# An antibody Fv against the molybdopterin synthase sulfur carrier subunit

The binder covers a largely hydrophobic face of the target's β-sheet, along with a polar loop on one side and the proline-containing stretch near the C-terminus on the other. The target is the molybdopterin synthase sulfur carrier subunit from Pseudomonadota.

Target sequence: MIRILYFASLRERLGSDGETVSDAPGSVAALRAALAARGGDWQQAFAGDQRVLVAVNQEMADDASLLKDGDEVGFFPPVTGG

Starting Fv: VH: QVQLQESGPGLVAPSQSLSITCTVSGFSLSSSNVNWVRQPPGKGLEWLGMIRLSGSTNYNSALKSRLSISKDNSKSQVFLKMNSLHTDDTARYYCARNQYLGMGYWGQGTTLTVSS VL: DIVLTQSPASLSASVGETVTITCRASGNIGHNLAWYQQKQGKSPQLLVYYTDFLADGVPSRFSGSGSGTQYSLKINSLQPEDFGSYYCQHNYKGLSTFGGGTKLEIK

Co-folded model of the target and the binder:
Amino acid sequence: MIRILYFASLRERLGSDGETVSDAPGSVAALRAALAARGGDWQQAFAGDQRVLVAVNQEMADDASLLKDGDEVGFFPPVTGG
Amino acid sequence: QVQLQESGPGLVAPSQSLSITCTVSGFSLSSSNVNWVRQPPGKGLEWLGMIRLSGSTNYNSALKSRLSISKDNSKSQVFLKMNSLHTDDTARYYCARNQYLGMGYWGQGTTLTVSS
Amino acid sequence: DIVLTQSPASLSASVGETVTITCRASGNIGHNLAWYQQKQGKSPQLLVYYTDFLADGVPSRFSGSGSGTQYSLKINSLQPEDFGSYYCQHNYKGLSTFGGGTKLEIK
């Protein structure tokens, strides 16, 4: 189980400040792809060249970062705007 | 609500050891990183080190030989130990929880005086 | 170790003015810079993290900017509650240091 938090303008874009995902993806890349597959606002936020920043357990991470049960993943809009 | 509270001995003689406890509530130590920061009277902030949710630690390189940070998740406590105290170690000692990429939650701090 | 140099060390300003505090890092910190406010006798409070994200509850008159080794905190339209000390802090690669502080006083 992975806990996700959304920050700054990303909260408003997605209408959520966080969620729990029970199917733990193996990596940040896999999680990002799963979120994008929802379509709509999720696809716009997480697909393509969107520069949504990611932290795992309160440290900056990248798409190659592995995820395990109990991890917390934070997503942020790009530094200079959404 | 997230709360942190430091408790320590108040007054310690030089060359002895310091032990300060940070007791937390409103969050789990298995899900958050915790830092120790001190501030000498009238001076700026100095980062001492941190303990991650995993239990791994990083320390201020200038103090690393004298510092130890540990925790007990079941008791919601983080411990700071510092050996070989000098009068220069007189300061207010804070514990602070990360809010992602910054220390968003701070205790009120506890004062340590190192004096003969 | 990365050293952070804040300037100015002290600053006097009037309510309603706009001020800027700078923080220079001795090496690239990759936007991993936070700003804190500390009022006399109180614990520090996080204002800004990762260069320009405002912490929850921080008024929008505060803004951060910068990249590489050069970072700034800007306070628009100063209010009486903004006077105090300000610190920058890096948290790059699991290590951290604070800047020397800037005392902002009422003129």

Every structure here is predicted, and each verdict on binding comes from a computed assessment of that structure's interface, not from measurement. HC and LC denote the binder's heavy and light chains, numbered sequentially along each chain rather than by an antibody convention. Each mutant is built on the best design so far and compared with it.

## CDR-H1 and the light-chain framework

The HC N33S mutant is predicted to bind about as tightly as the starting design. HC Asn33 hydrogen bonds to the backbone of target Asn57 and makes a backbone hydrogen bond with target Gln58, whereas serine only grazes Gln58. HC Asn98 also loses its packing on target Gln58, and HC Leu101 on target Glu59. The contacts do not explain why these losses cost so little. Asparagine stays.

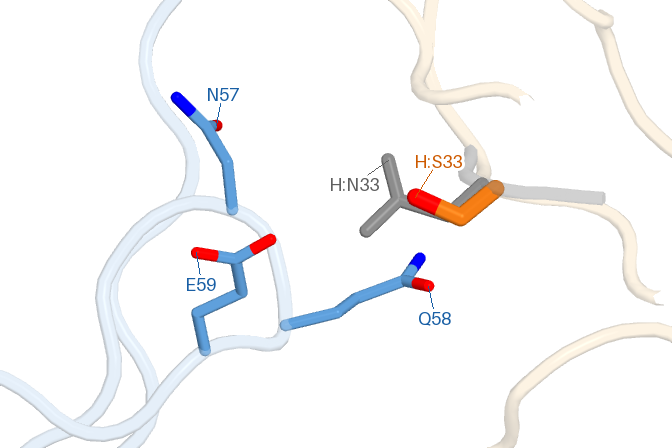
HC N33S beside target Asn57, Gln58 and Glu59, with the old side chain in gray, the new one in orange and target residues in blue. The close-ups each come from a single predicted structure, whose polar contacts are dashed; the description keeps to bonds found in a majority of the models.

LC Y49G gives a poorer predicted binder. LC Tyr49 is a framework residue that rests against target Phe76, and the glycine cannot be placed with confidence. Removing the ring probably takes away hydrophobic contact and may loosen the neighboring CDR-L2, though the uncertain model leaves this open. Tyrosine is retained.

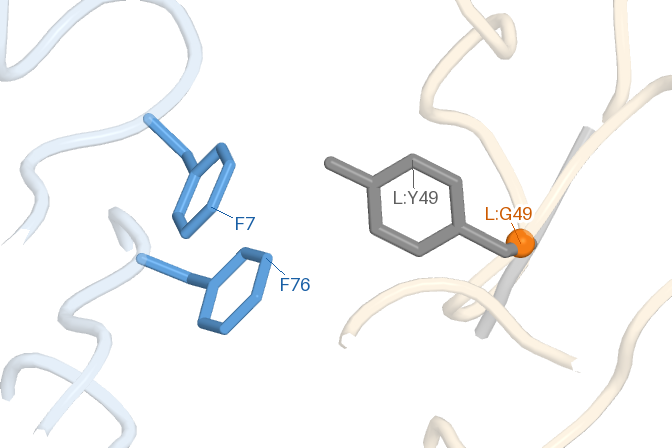
LC Y49G, shown with target Phe7 and Phe76.

With HC S32L, computed binding goes up. The serine in CDR-H1 hardly reaches target Gln58, while leucine packs against it. Although glutamine has a polar tip, its methylene groups offer a surface that a longer aliphatic side chain can plausibly cover. This mutant becomes the best design so far.

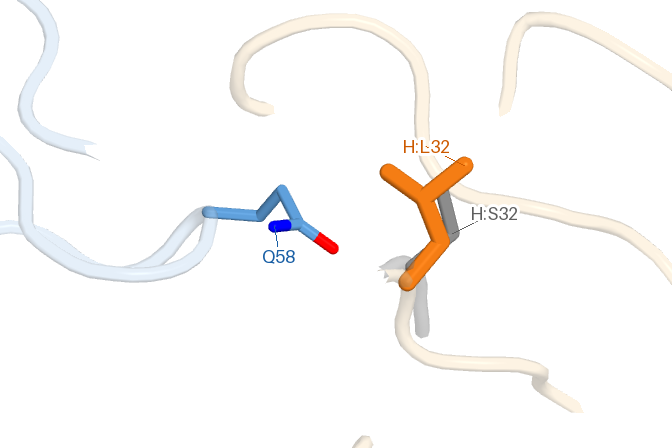
HC S32L next to target Gln58.

## CDR-L2 and CDR-H3 on the hydrophobic face

LC F53H leaves predicted affinity essentially unchanged. In CDR-L2, phenylalanine packs on target Ala8, Phe76 and Pro77. Histidine keeps the latter two contacts and adds a hydrogen bond to the Pro77 backbone. Nearby, LC Asp52 gains packing on target Val79 and a hydrogen bond to the backbone of target Thr80. The polar gains may simply offset the lost hydrophobic contact, and the mutation is not adopted here.

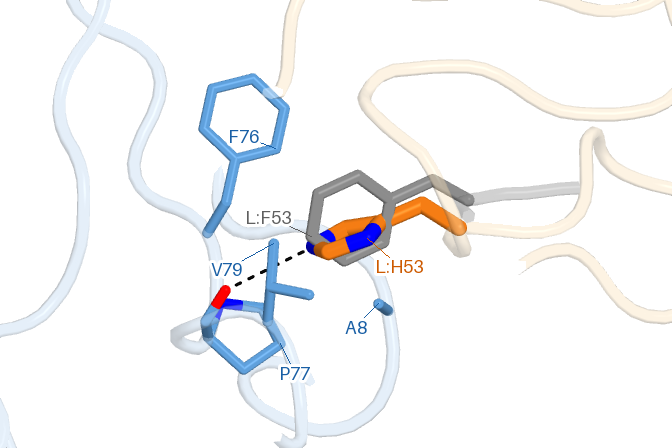
LC F53H among target Ala8, Phe76, Pro77 and Val79.

The HC Y100F mutation is expected to enhance affinity. In the current model, this CDR-H3 tyrosine packs only on target Phe7. Phenylalanine contacts target Phe7, Ala55, Gly74 and Phe76, and LC Tyr50 now reaches Phe76 as well. Without a hydroxyl that needs water or a hydrogen-bond partner, the ring appears to settle more fully onto these nonpolar strand residues. The mutation is carried forward.

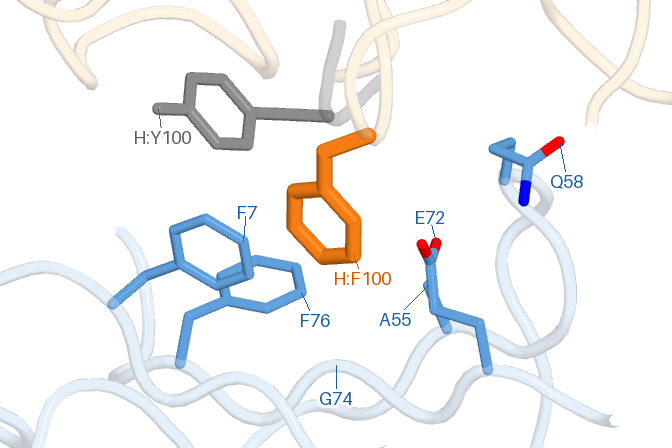
HC Y100F with target Phe7, Ala55, Gln58, Glu72, Gly74 and Phe76.

## The polar loop and the C-terminal stretch

HC N33Q is predicted to destabilize the complex. Glutamine preserves the backbone-mediated hydrogen bonds with target Asn57 and Gln58. It replaces asparagine's further hydrogen bond to Gln58 with packing, and picks up a hydrogen bond to target Glu59. Since the smaller serine is tolerated with fewer bonds, the likelier problem is fitting an extra methylene against this loop. HC Asn33 remains.

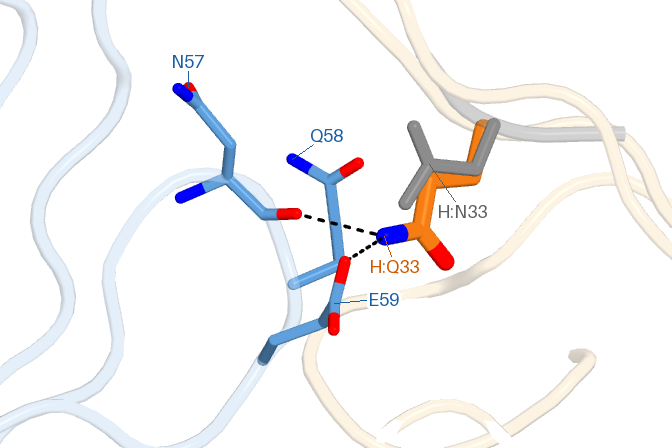
HC N33Q alongside target Asn57, Gln58 and Glu59.

Together, LC D52A and LC F53H make a better predicted binder. Alanine packs on target Val79, as aspartate does, but brings no charge to that hydrophobic side chain. Histidine keeps phenylalanine's contacts with target Ala8, Phe76 and Pro77, gives up Val79, and hydrogen bonds to the Pro77 backbone. F53H alone is neutral in an earlier background, which hints that removing the carboxylate matters, but D52A is never tested by itself and the two may cooperate. Both enter the best design so far.

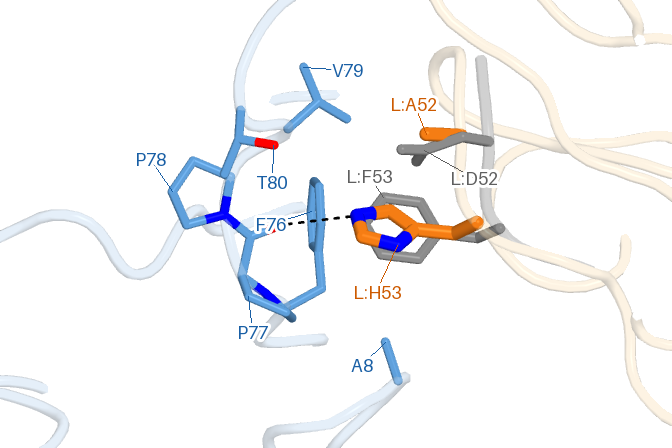
LC F53H and D52A with target Ala8, Phe76, Pro77, Pro78, Val79 and Thr80.

## Heavy-chain loops and CDR-L3 around target Gln58

Computed binding holds steady with HC S31N. Serine and asparagine at this CDR-H1 position both lie at the fringe of target Arg3 and Gln58. Exchanging one small polar group for another seems to matter little so far out, and serine is kept.

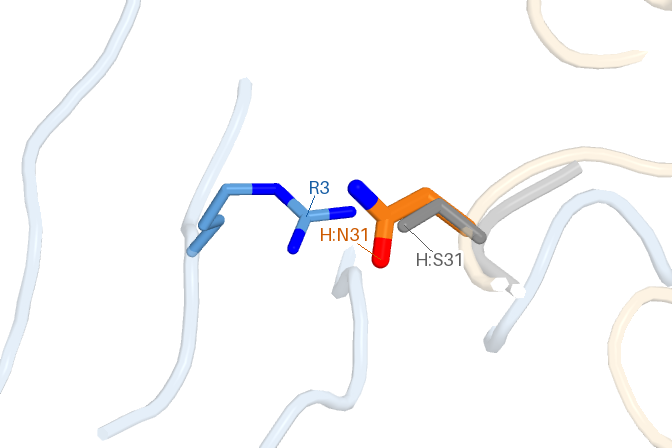
HC S31N near target Arg3.

The double mutant HC N33H with HC F100Y is predicted to bind much more weakly. Histidine retains the hydrogen bond to the target Asn57 backbone and gains one to target Glu59, but it only packs on target Gln58 where asparagine hydrogen bonds. Tyrosine keeps phenylalanine's contacts, adds target Leu5, Gln58 and Glu72, and hydrogen bonds to the Glu72 backbone. HC Ser31 gains a backbone hydrogen bond to Gln58 and LC Tyr49 meets target Phe76, while HC Leu101 loses target Ala55, Gln58 and Glu59.

Extra bulk at HC 33 and the restored hydroxyl may both displace the loops, in line with the earlier single mutants, but their shares cannot be separated. Both mutations are dropped.

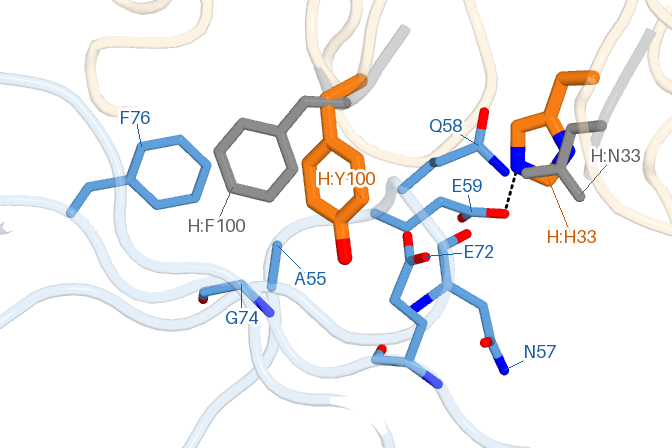
HC F100Y and N33H with target Ala55, Asn57, Gln58, Glu59, Glu72, Gly74 and Phe76.

Combining HC F100L with LC N91K is predicted to stabilize the complex. Leucine holds on to target Phe7, Gly74 and Phe76 but no longer reaches Ala55. In CDR-L3, asparagine has no consistent target contact and lysine just brushes target Gln58. LC Tyr49 gains packing on Phe7 and LC Gly94 a backbone hydrogen bond to target Glu59, while HC Leu101 loses Gln58 and LC His53 loses Phe76. A smaller hydrophobe may let the surrounding loops seat better, although this mutant cannot assign the gain to either mutation. The pair is carried forward.

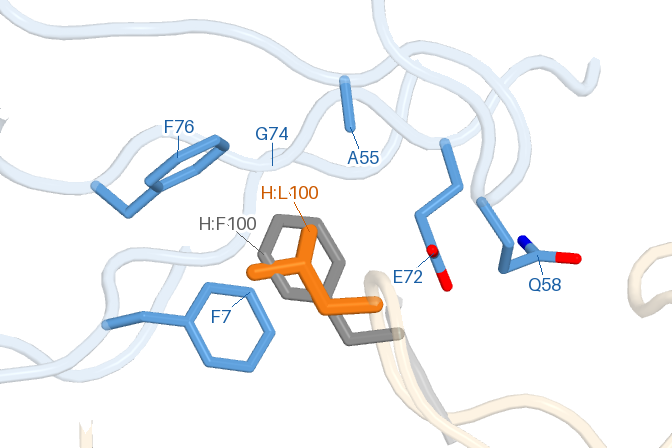
HC F100L with target Phe7, Ala55, Gln58, Glu72, Gly74 and Phe76.

Pairing HC S31M with HC L101V makes no appreciable difference to predicted binding. Methionine packs on target Arg3 and forms a backbone hydrogen bond with target Gln58, both of which serine scarcely touches. In CDR-H3, leucine spans target Ala55, Glu59, Met60 and Phe76, but the shorter valine reaches only Met60. LC Tyr49 also loses target Phe7. A gain at the edge may be cancelling a loss in the center, and neither mutation is kept.

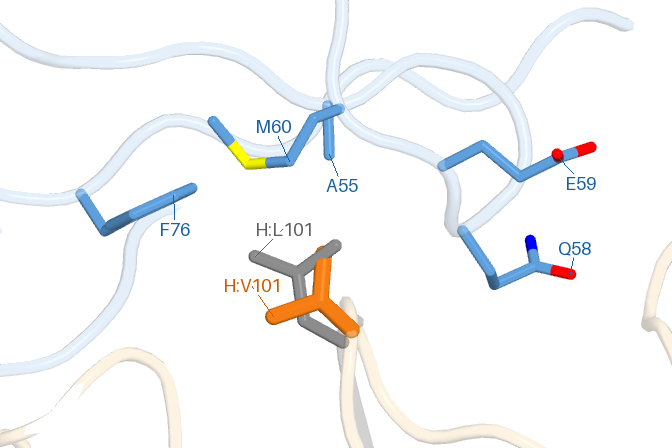
HC L101V with target Ala55, Gln58, Glu59, Met60 and Phe76.

HC L32I with LC D56Y is an equally good predicted binder, as near as can be told. Isoleucine only skims target Gln58 and Glu72, in place of leucine's packing on Gln58. In CDR-L2, tyrosine trades aspartate's salt bridge with target Arg11 for a glancing contact. HC Ser31 gains a backbone hydrogen bond to Gln58, which might compensate, but the contacts do not fully account for the result. The best design so far is unchanged.

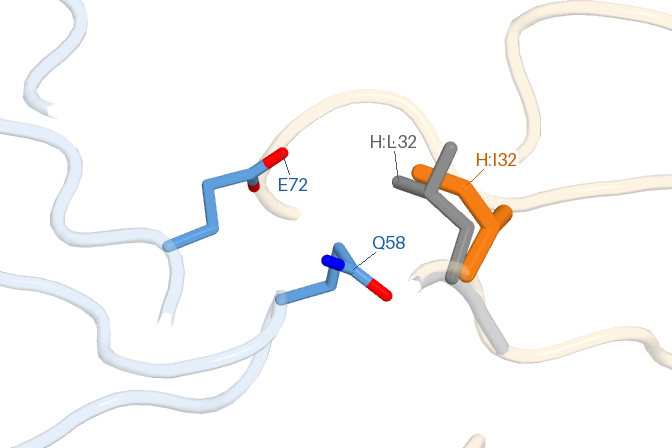
HC L32I near target Gln58 and Glu72.

HC N33Q combined with HC L53F is expected to reduce affinity sharply. This time glutamine loses all of asparagine's hydrogen bonds with target Asn57 and Gln58, forming one to target Glu59 instead. In CDR-H2, phenylalanine keeps leucine's packing on Asn57 and extends to target Lys68. LC Lys91 gains a hydrogen bond to the Gln58 backbone, but HC Leu101 loses target Ala55 and LC Gly94 loses its bond to Glu59. N33Q is already unfavorable alone, and a second enlarged side chain beside the same loop may worsen the fit. Neither is adopted.

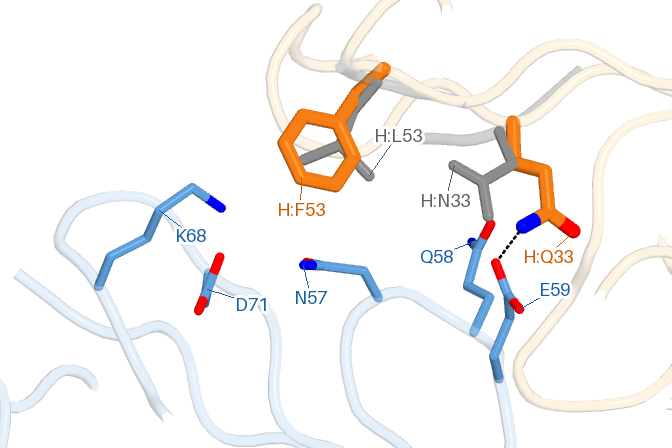
HC N33Q and L53F with target Asn57, Gln58, Glu59, Lys68 and Asp71.

## Light-chain loops near target Met60

Predicted affinity barely moves with LC K91G. Lysine's faint contact with target Gln58 disappears, as does the backbone hydrogen bond from LC Gly94 to target Glu59. Neither looks essential, which suggests that HC Leu100 underlies the earlier paired gain, although losing LC Asn91 could also contribute. Lysine stays.

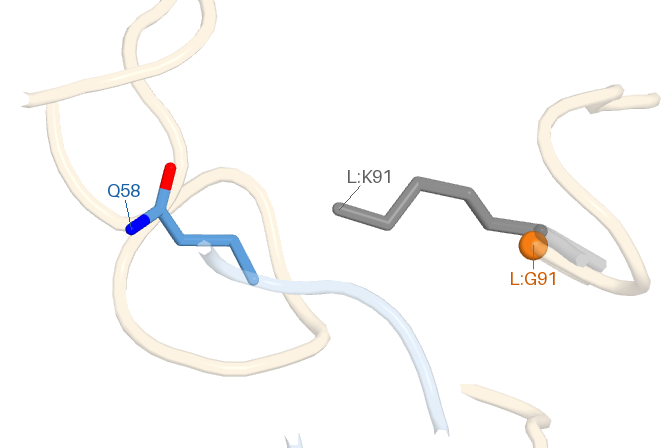
LC K91G near target Gln58.

For LC Y50F, computed binding is about the same. Both rings pack on target Leu53, Met60, Phe76 and Val79, so the aromatic surface appears to do the work at this CDR-L2 position, with the hydroxyl neither helping nor hindering. Tyrosine is left in place.

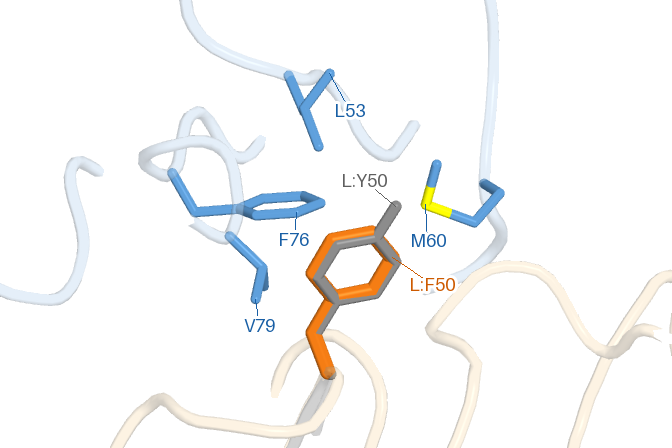
LC Y50F against target Leu53, Met60, Phe76 and Val79.

LC N32L together with LC H53V yields a far poorer predicted binder. In CDR-L1, leucine packs on target Met60, which asparagine only grazes. Valine gives up histidine's packing on target Ala8, Pro77 and Val79 and its hydrogen bond to the Pro77 backbone, leaving light touches on Ala8, Phe76 and Pro77. LC Tyr49 shifts from target Phe7 to Phe76, and LC Lys91 gains a hydrogen bond to the target Gln58 backbone. Because phenylalanine also serves at LC 53, losing the ring is a plausible cause, but crowding by LC Leu32 cannot be excluded. Both are discarded.

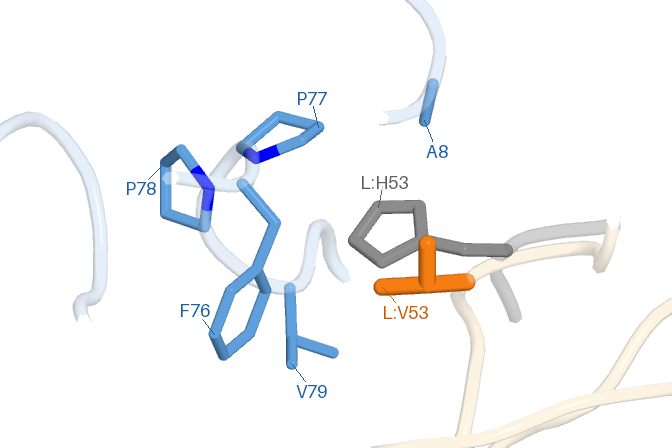
LC H53V with target Ala8, Phe76, Pro77, Pro78 and Val79.

## What the target wants from a binder

The overall best design carries HC S32L and Y100L with LC D52A, F53H and N91K. It is predicted to bind far more tightly than the starting Fv, and its interface is modelled with confidence.

Best design: VH: QVQLQESGPGLVAPSQSLSITCTVSGFSLSSLNVNWVRQPPGKGLEWLGMIRLSGSTNYNSALKSRLSISKDNSKSQVFLKMNSLHTDDTARYYCARNQLLGMGYWGQGTTLTVSS VL: DIVLTQSPASLSASVGETVTITCRASGNIGHNLAWYQQKQGKSPQLLVYYTAHLADGVPSRFSGSGSGTQYSLKINSLQPEDFGSYYCQHKYKGLSTFGGGTKLEIK

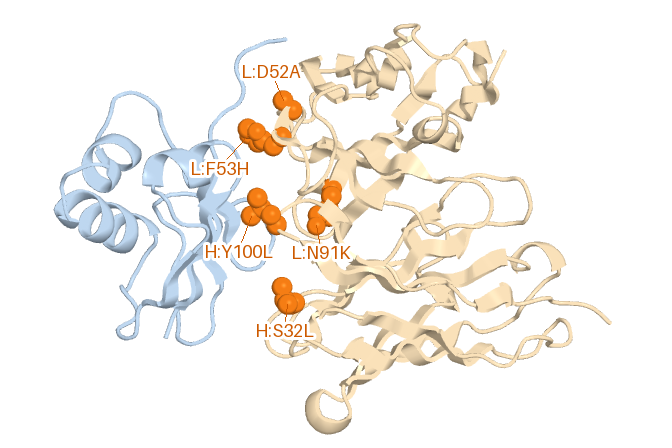
The whole final complex, with the target in pale blue, the binder in pale orange and side chains that differ from the start as orange spheres.

Over target Phe7, Ala55, Gly74 and Phe76, the predictions favor nonpolar side chains from CDR-H3. At HC 100 that means leucine or phenylalanine rather than tyrosine, with HC Leu101 beside it extending to target Met60.

On the light chain they favor rings: LC Tyr49 against target Phe7 or Phe76, tyrosine or phenylalanine at LC 50 over target Leu53, Met60, Phe76 and Val79, and histidine at LC 53 against target Pro77, paired with a small, uncharged LC Ala52 beside Val79.

At the target's Asn57–Glu59 loop, the predictions favor leucine at HC 32 and a compact polar residue, asparagine or serine, at HC 33. HC Arg52 forms a salt bridge with Glu59 in both the starting and best designs, but its importance is untested. HC 31, LC 91 and the LC Asp56 salt bridge with target Arg11 appear more forgiving.

The changes to avoid, by these predictions, are enlarging HC 33, restoring the hydroxyl at HC 100, stripping the ring from LC 49 and, less certainly, doing the same at LC 53. New hydrogen bonds appear in several of the poorer predicted binders, so they are a weaker guide here than side chains sized to fit the surface.